# Mutating a minibinder against an atypical PilZ domain

The target is a cyclic di-GMP receptor atypical PilZ domain-containing protein from Silvimonas.

Target sequence: MSNFPDGLFFEMRLPLTWQNEPTQHPLEAQRYLEVLEAMDQHPHEEREVSQVESRLDLQLLWLARLLTPQKPSERDGLIGIEHVQWAQSEPLAVGQTGYVGLMLSASLPYLMSLPAQVEQVEADGQAHIILAKWDYPTPGLKEVFERTVFRHHREFIRRNRGADS

Starting binder sequence: SPRKEGYEILIELAQELTAILTANPPDAEERVKRALEKYYNILREKGLDSPIILAYYRETKSIAERVVEKKKQQ

Predicted complex (target, then binder):
């Protein structure tokens, strides 16, 4: 935890799993992140339109629930712009490529898969601490994910600032 | 407003798709296709096919088609 390599990151307990195969096409991951961003940033000047847009987002949430009927186990993740770290019982090999599946929002329960490569594995009792590096397939996905990490980073800092006071 | 009306039509589509796919009848795929075509035509006939409305339509369609495909594999 204390040696996480990214300067911009957040800590969150969320459904997260390593996968050998992706759960969706890369353009779908970008679109998912764009929807999450839009849900956080509603324009105030069109309140009636924003209310109907929110209802649509909720309906899409209910429909999307059918794609992910069983969530992976919740794990404590350190999620940064370049790396992700979590603990699991199964080992992985350094250099192994695959995907990290993560569910960033309980209100839109969609398991997003991002490609990654295992950079470090450290045994901790019967668990393994996995550090993986993101392998962004496109600049567009990288940009929207970085904005997503930044938004969560601000919330993470706010919570820690409140705890320090 | 045209955007509000477009969103309301898409809510109806999403509700219909959710009902079909939750019930999972033997002809679910055909019903999904018919619902998608029906609402696309409504959006076009009313002139509500702006870029943002079509983006939501395409996302709705993609999710529904993936649910259909997933259910076929079970």
């Amino acid at each position: 935890m204390s040696n996480f390599p990214d300067g911009l990151f957040f800590e969150m307990r969320l459904p997260l799993t390593w996968q050998n195969e992706p759960t969706q096409h890369p353009l779908e991951a970008q679109r998912y992140l764009e929807v999450l961003e839009a849900m956080d940033q509603h324009p105030h000047e069109e309140r009636e339109v924003s209310q109907v847009e929110s209802r649509l987002d909720l309906q899409l949430l209910w429909l999307a629930r059918l794609l992910t009927p069983q969530k992976p186990s919740e794990r404590d993740g350190l999620i940064g712009i370049e790396h992700v770290q979590w603990a699991q019982s199964e080992p992985l090999a350094v250099g192994q490529t695959g995907y990290v599946g993560l569910m960033l929002s309980a209100s839109l329960p969609y398991l997003m898969s991002l490609p990654a490569q295992v950079e470090q594995v450290e045994a901790d009792g019967q668990a393994h601490i996995i550090l993986a590096k993101w392998d962004y397939p496109t600049p567009g996905l990288k940009e929207v994910f970085e904005r997503t990490v930044f938004r969560h980073h601000r919330e993470f800092i706010r919570r820690n600032r409140g705890a320090d006071s | 407003s045209p955007r509000k009306e477009g969103y309301e039509i898409l809510i109806e589509l999403a509700q219909e798709l959710t009902a079909i796919l939750t019930a999972n009848p033997p002809d679910a795929e055909e019903r999904v296709k018919r619902a998608l075509e029906k609402y696309y035509n409504i959006l076009r006939e009313k002139g509500l096919d702006s870029p943002i409305i079509l983006a939501y339509y395409r996302e709705t369609k993609s999710i529904a088609e993936r649910v259909v495909e997933k259910k076929k594999q079970q």

All structures and binding outcomes here are computational predictions, and none has been measured.

## 1. T18W+K70Q

Binder T18, in helix 1, grazes target Q59 and L63. Binder K70, in helix 3, hydrogen-bonds to the backbone of target L67 and rests against P69. The pair is predicted to be harmful, so the starting sequence remains the working design. The mutant cannot be placed reliably, leaving its contacts unknown. Tryptophan may be too bulky, or glutamine a poor substitute for lysine.

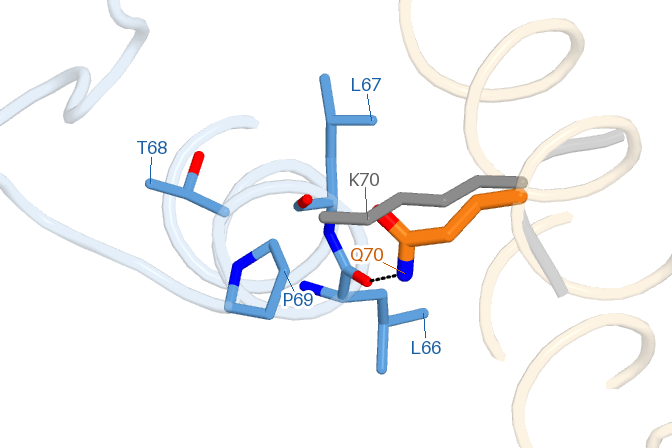
K70Q near target L66, L67, T68 and P69, with the old side chain in gray, the new in orange and target residues in blue. The close-ups each come from a single predicted structure, whose polar contacts are dashed; only those that persist from model to model count as bonds in the text.

## 2. L21Y+T22S

In helix 1, binder L21 lightly touches target L63 and L66, and binder T22 just reaches L66. Predicted affinity falls, and both mutations are dropped. No dependable binding arrangement emerges, but adding a hydroxyl and removing a methyl may suit these target leucines poorly.

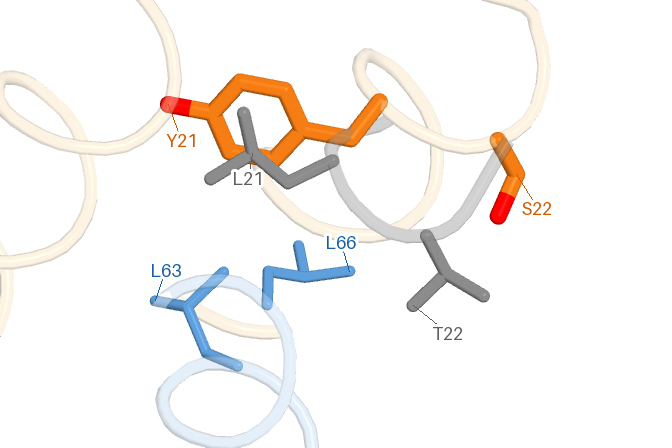
L21Y+T22S beside target L63 and L66.

## 3. T22V+V67F

Binder T22 lies at the edge of target L66, while binder V67, in helix 3, sits against target L66 and L67. These mutations are expected to reduce affinity and are not kept. The binder's position becomes uncertain. Both changes add hydrophobic surface, but a phenyl ring may not fit where valine does.

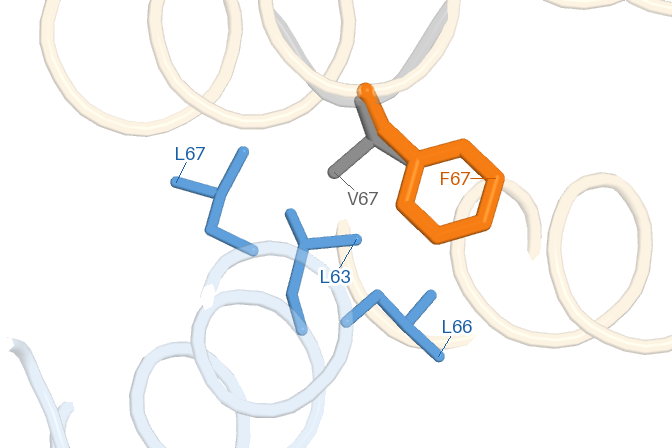
V67F laid onto the working design's pose, with target L63, L66 and L67.

## 4. L21I+R66F

Binder L21 makes only glancing contact with target L63 and L66. Binder R66, in helix 3, forms a salt bridge with target E28, hydrogen-bonds to Y110 and the T23 backbone, and leans on L67. The combination is predicted to be harmful and is discarded. Although the model gives no trustworthy complex, phenylalanine cannot supply arginine's polar bonds, which is one plausible cause.

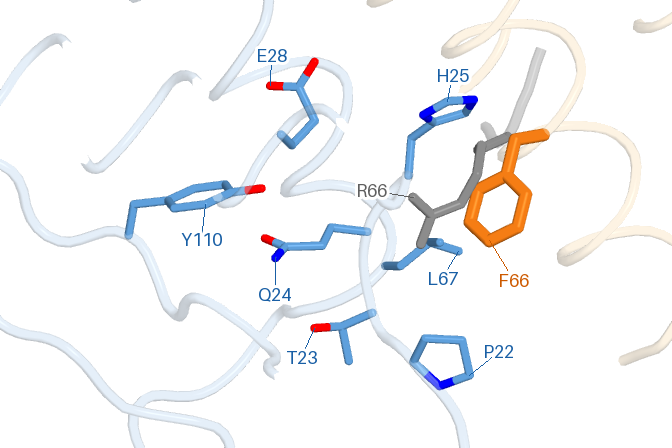
R66F among target T23, H25, E28, L67 and Y110.

## 5. I11L+L21R

Binder I11, in helix 1, lies against target R55 and L56, and binder L21 skims target L63 and L66. Predicted affinity falls, leaving the working design unchanged. The new contacts are unresolved. A charge beside two leucines may be costly, as may the altered branching at position 11.

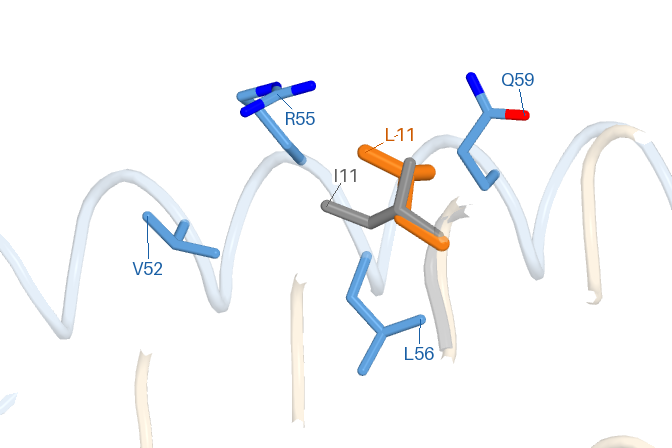
I11L laid onto the working design's pose, with target V52, R55, L56 and Q59.

## 6. R3Y+Y56W

Binder R3, early in helix 1, touches target V49. Binder Y56, in helix 3, hydrogen-bonds to target E53 and D57 and contacts L56 and L60. The double mutant is expected to reduce affinity and is set aside. It has no reliable placement. Tryptophan may crowd the site, and R3Y removes a positive charge near an acidic part of the target.

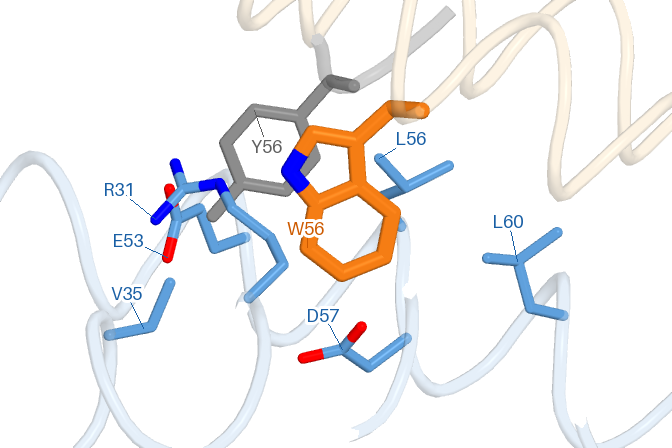
Y56W near target R31, E53, L56, D57 and L60.

## 7. I11V+Q15T

One turn apart in helix 1, binder I11 meets target R55 and L56, and binder Q15 meets target Q59. Shortening both is predicted to be harmful, and neither change is retained. The modelled complex is uncertain, but the shorter side chains may fall short of the target helix.

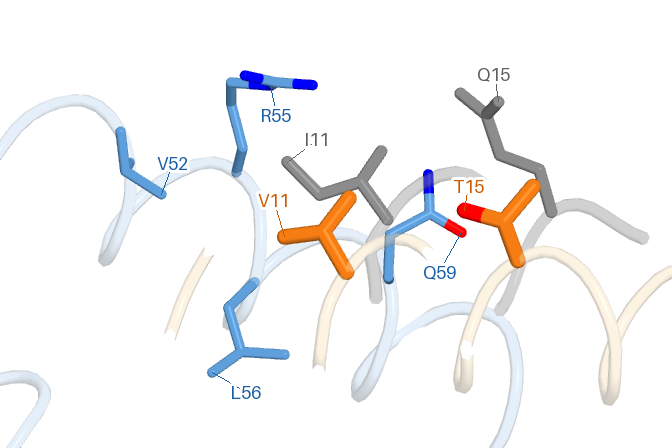
I11V+Q15T facing target V52, R55, L56 and Q59.

## 8. L21V+R58E

Binder L21 borders target L63 and L66, and binder R58, in helix 3, brushes target R31. Predicted affinity falls, so the starting sequence stays in place. No credible pose is available to explain this. Glutamate should complement target R31, but any such benefit is not evident alongside L21V.

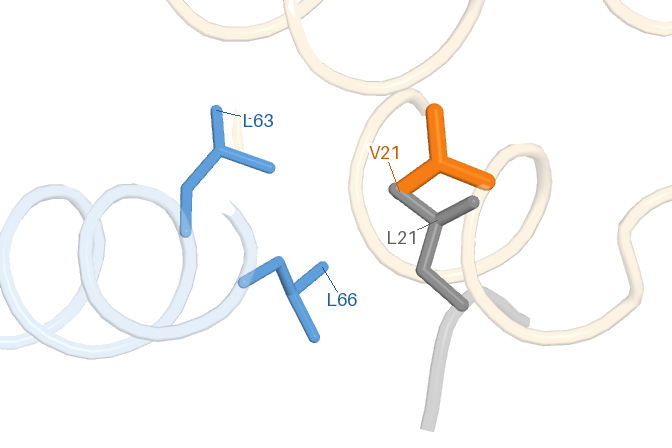
L21V beside target L63 and L66.

## 9. Y7A+Y56K

Binder Y7, in helix 1, covers target V49, V52, E53 and L56. Binder Y56 hydrogen-bonds to target E53 and D57 and touches L56 and L60. Replacing both tyrosines is predicted to be helpful, and this becomes the working design.

Binder A7 only grazes target V52 and L56. Binder K56 keeps contact with target L56 and forms a salt bridge with D57, though it approaches the like-charged R31. Binder R3 and E59 gain salt bridges with target E53 and R31, respectively, while binder R66 loses its bond to the target T23 backbone. Better charge pairing may outweigh the lost aromatic contacts, but neither mutation can be credited alone.

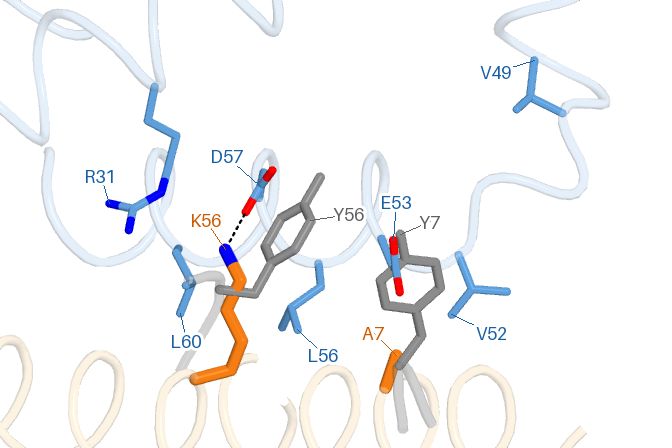
Y7A+Y56K with target R31, V49, V52, E53, L56, D57 and L60.

## 10. K4D+A7Y

In helix 1, binder K4 rests on target V52, and binder A7 has slight contact with target V52 and L56. Predicted affinity rises, and both mutations carry forward.

Binder D4 still meets target V52, and the restored Y7 lies against target E53 and L56. Binder E8 gains a salt bridge with target R55 and binder I63 reaches target E28, while the bridge from binder R3 to target E53 disappears. The ring probably refills useful space, which suggests that the previous gain did not depend on removing it.

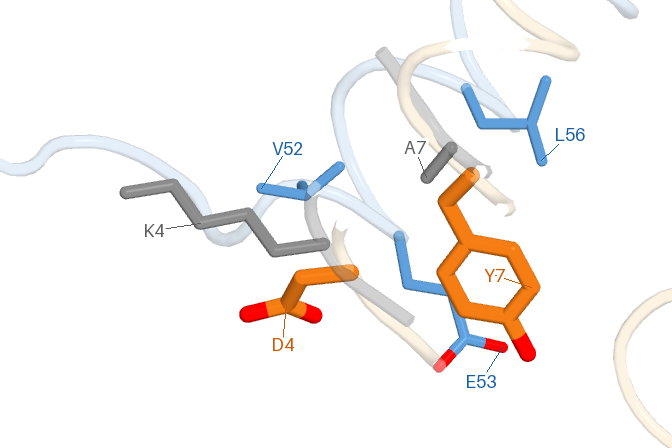
K4D+A7Y facing target V52, E53 and L56.

## 11. T18L+R66M

Binder T18 now skirts target W62, L63 and R65. Binder R66 pairs with target E28 and touches L67. The mutations are expected to reduce affinity sharply and are rejected.

Binder L18 settles against target W62, L63 and L66, and binder M66 retains target L67. Binder E59 gains contact with target L60, and binder K70 bonds to the target L67 backbone. However, target E28 loses both its salt bridge and its contact with binder I63. The added hydrophobic contact apparently fails to compensate, consistent with the design containing R66F.

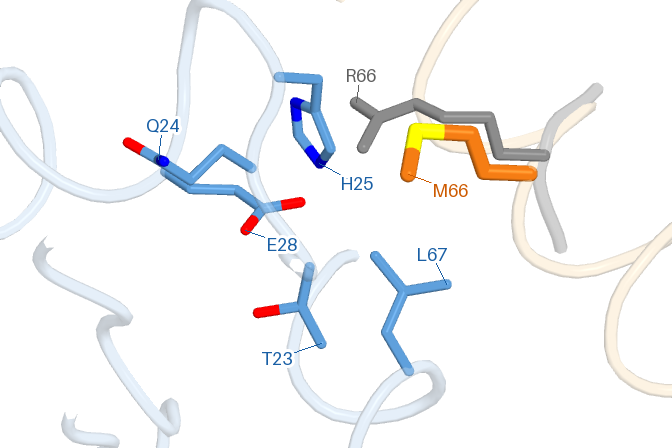
R66M near target T23, H25, E28 and L67.

## 12. L17I+K70F

Binder L17, in helix 1, contacts target L63, and binder K70 lies against target L67. This pair is predicted to be helpful and joins the working design. Binder I17 keeps target L63, while F70 spans target L67 and P69. An aromatic ring plausibly suits this nonpolar patch better than lysine or glutamine, although L17I may also contribute.

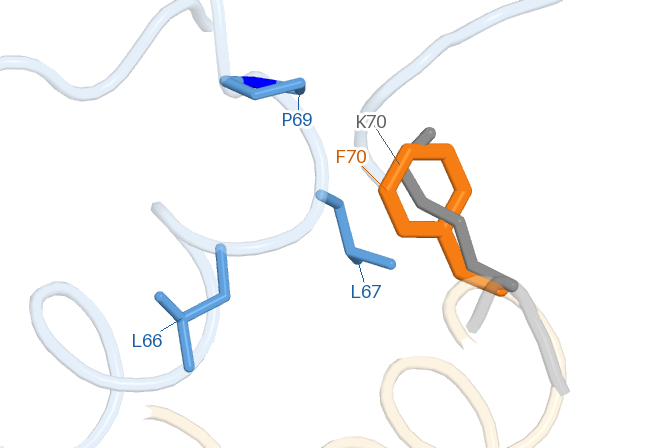
K70F beside target L66, L67 and P69.

## 13. I11L+L21F

Binder I11 still sits against target R55 and L56, with binder L21 at the fringe of target L63 and L66. Predicted affinity falls steeply, and the working design stands. The mutant has no dependable pose. Both designs containing I11L fare worse, but both also alter L21, so the cause remains ambiguous.

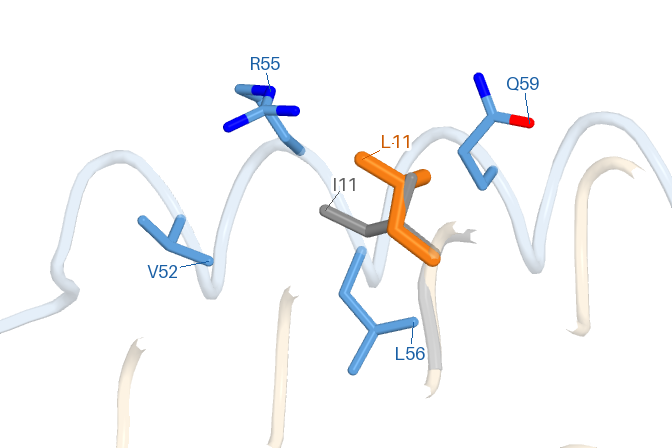
I11L laid onto the working design's pose, near target V52, R55, L56 and Q59.

## 14. L21T+E59R

Binder L21 has marginal contact with target L63 and L66, and binder E59, in helix 3, forms a salt bridge with target R31. The change is predicted to be very harmful and is not adopted.

Binder T21 remains marginal. Binder R59 bridges to target E28 and D57 and touches L60, but also presses against the positive R31. Binder T18 gains a hydrogen bond to target Q59, and binder V67 reaches target L63. Repulsion from R31 may outweigh these additions, or losing leucine may disturb the binder's own packing.

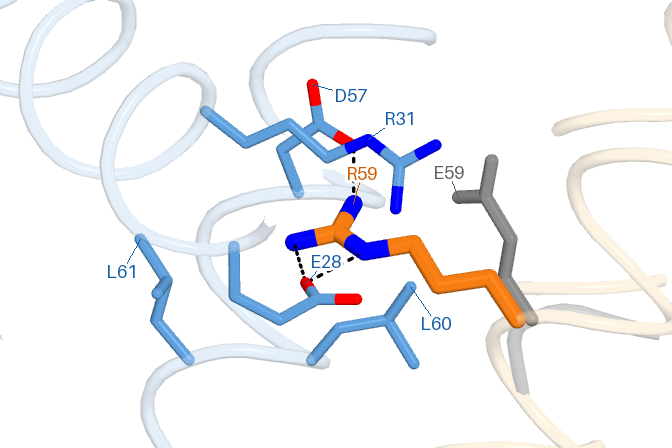
E59R among target E28, R31, D57, L60 and L61.

## 15. A55E+K56N

In helix 3, binder A55 has no consistent target contact. Binder K56 now forms salt bridges with target E53 and D57, touches L56 and lies near R31. The mutations are expected to enhance affinity, and both are kept.

Binder E55 also lacks a steady partner, N56 retains only target L56, and binder D4 loses a hydrogen bond to target S50. The contacts do not readily explain the gain. Relieving repulsion from target R31, or no longer confining a charge in the interface, may be worth more than the lost bridges.

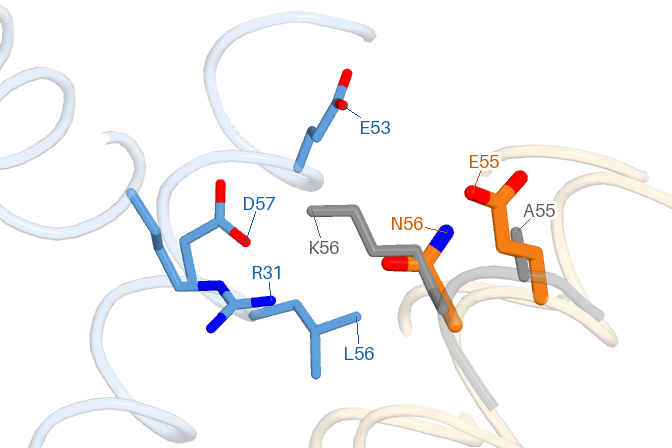
A55E+K56N with target R31, E53, L56 and D57.

## 16. E8F+T22E

Binder E8, in helix 1, touches target V52 and pairs with R55. Binder T22 brushes target R65 and L66. A large fall in predicted affinity follows, and both mutations are abandoned. Binder F8 contacts target V52 and R55 without a salt bridge, while E22 bridges to target R65 and meets L66. The new charge pair at the periphery may be a poor exchange for the one with R55.

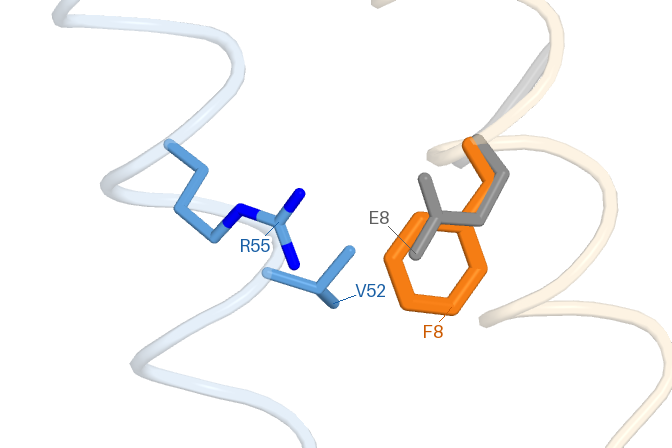
E8F against target V52 and R55.

## 17. S1D+I63L

Binder S1, in the N-terminal loop, has no stable target contact. Binder I63, in helix 3, nestles among target L60, L63 and A64. The pair is expected to reduce affinity greatly and is not retained.

Binder D1 finds no steady partner, and the leucine keeps the same three neighbors, but binder R66 loses contact with target L67. So small a contact change hardly explains the loss. Isoleucine's shape may matter here, though S1D cannot be excluded.

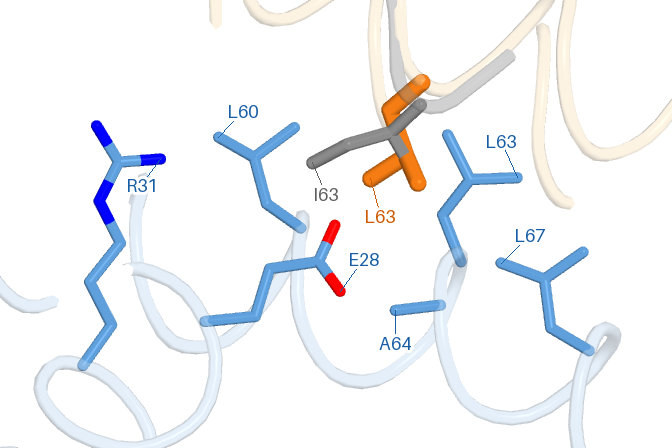
I63L among target E28, R31, L60, L63, A64 and L67.

## What the target favors

Design 15 is the best overall, with a confidently modelled interface and predicted affinity far above that of the start. It carries K4D+L17I+A55E+Y56N+K70F, with Y7 removed and then restored.

Final binder sequence: SPRDEGYEILIELAQEITAILTANPPDAEERVKRALEKYYNILREKGLDSPIILENYRETKSIAERVVEFKKQQ

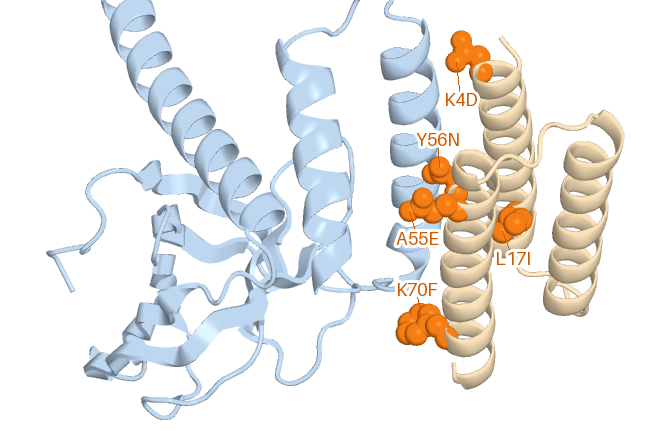
The final complex, with the target in pale blue, the binder in pale orange and side chains that differ from the start as orange spheres.

The predictions favor a close hydrophobic fit along the target helix that runs from V52 to L67. Binder Y7, L10 and I11 surround target L56, binder T60 meets L60, and binder I17 and I63 share L63. Binder V67 and F70 extend the cover over target L66, L67 and P69. The best design has beta-branched side chains at 11, 63 and 67 and aromatic rings at 7 and 70.

Around this core, the models favor acidic binder residues at 8 and 59, facing target R55 and R31, and arginine at 66, facing target E28. Binder Q15 and T18 provide polar partners for target Q59, and a small, neutral polar residue appears to suit binder position 56.

The predictions argue against giving up those three salt bridges, adding positive charge beside target R31, or assuming that isoleucine and leucine are interchangeable. Every design that replaces binder L21 or T22 also fares worse, despite their slight target contact. Because all mutations come in pairs, these preferences for individual positions remain inferences.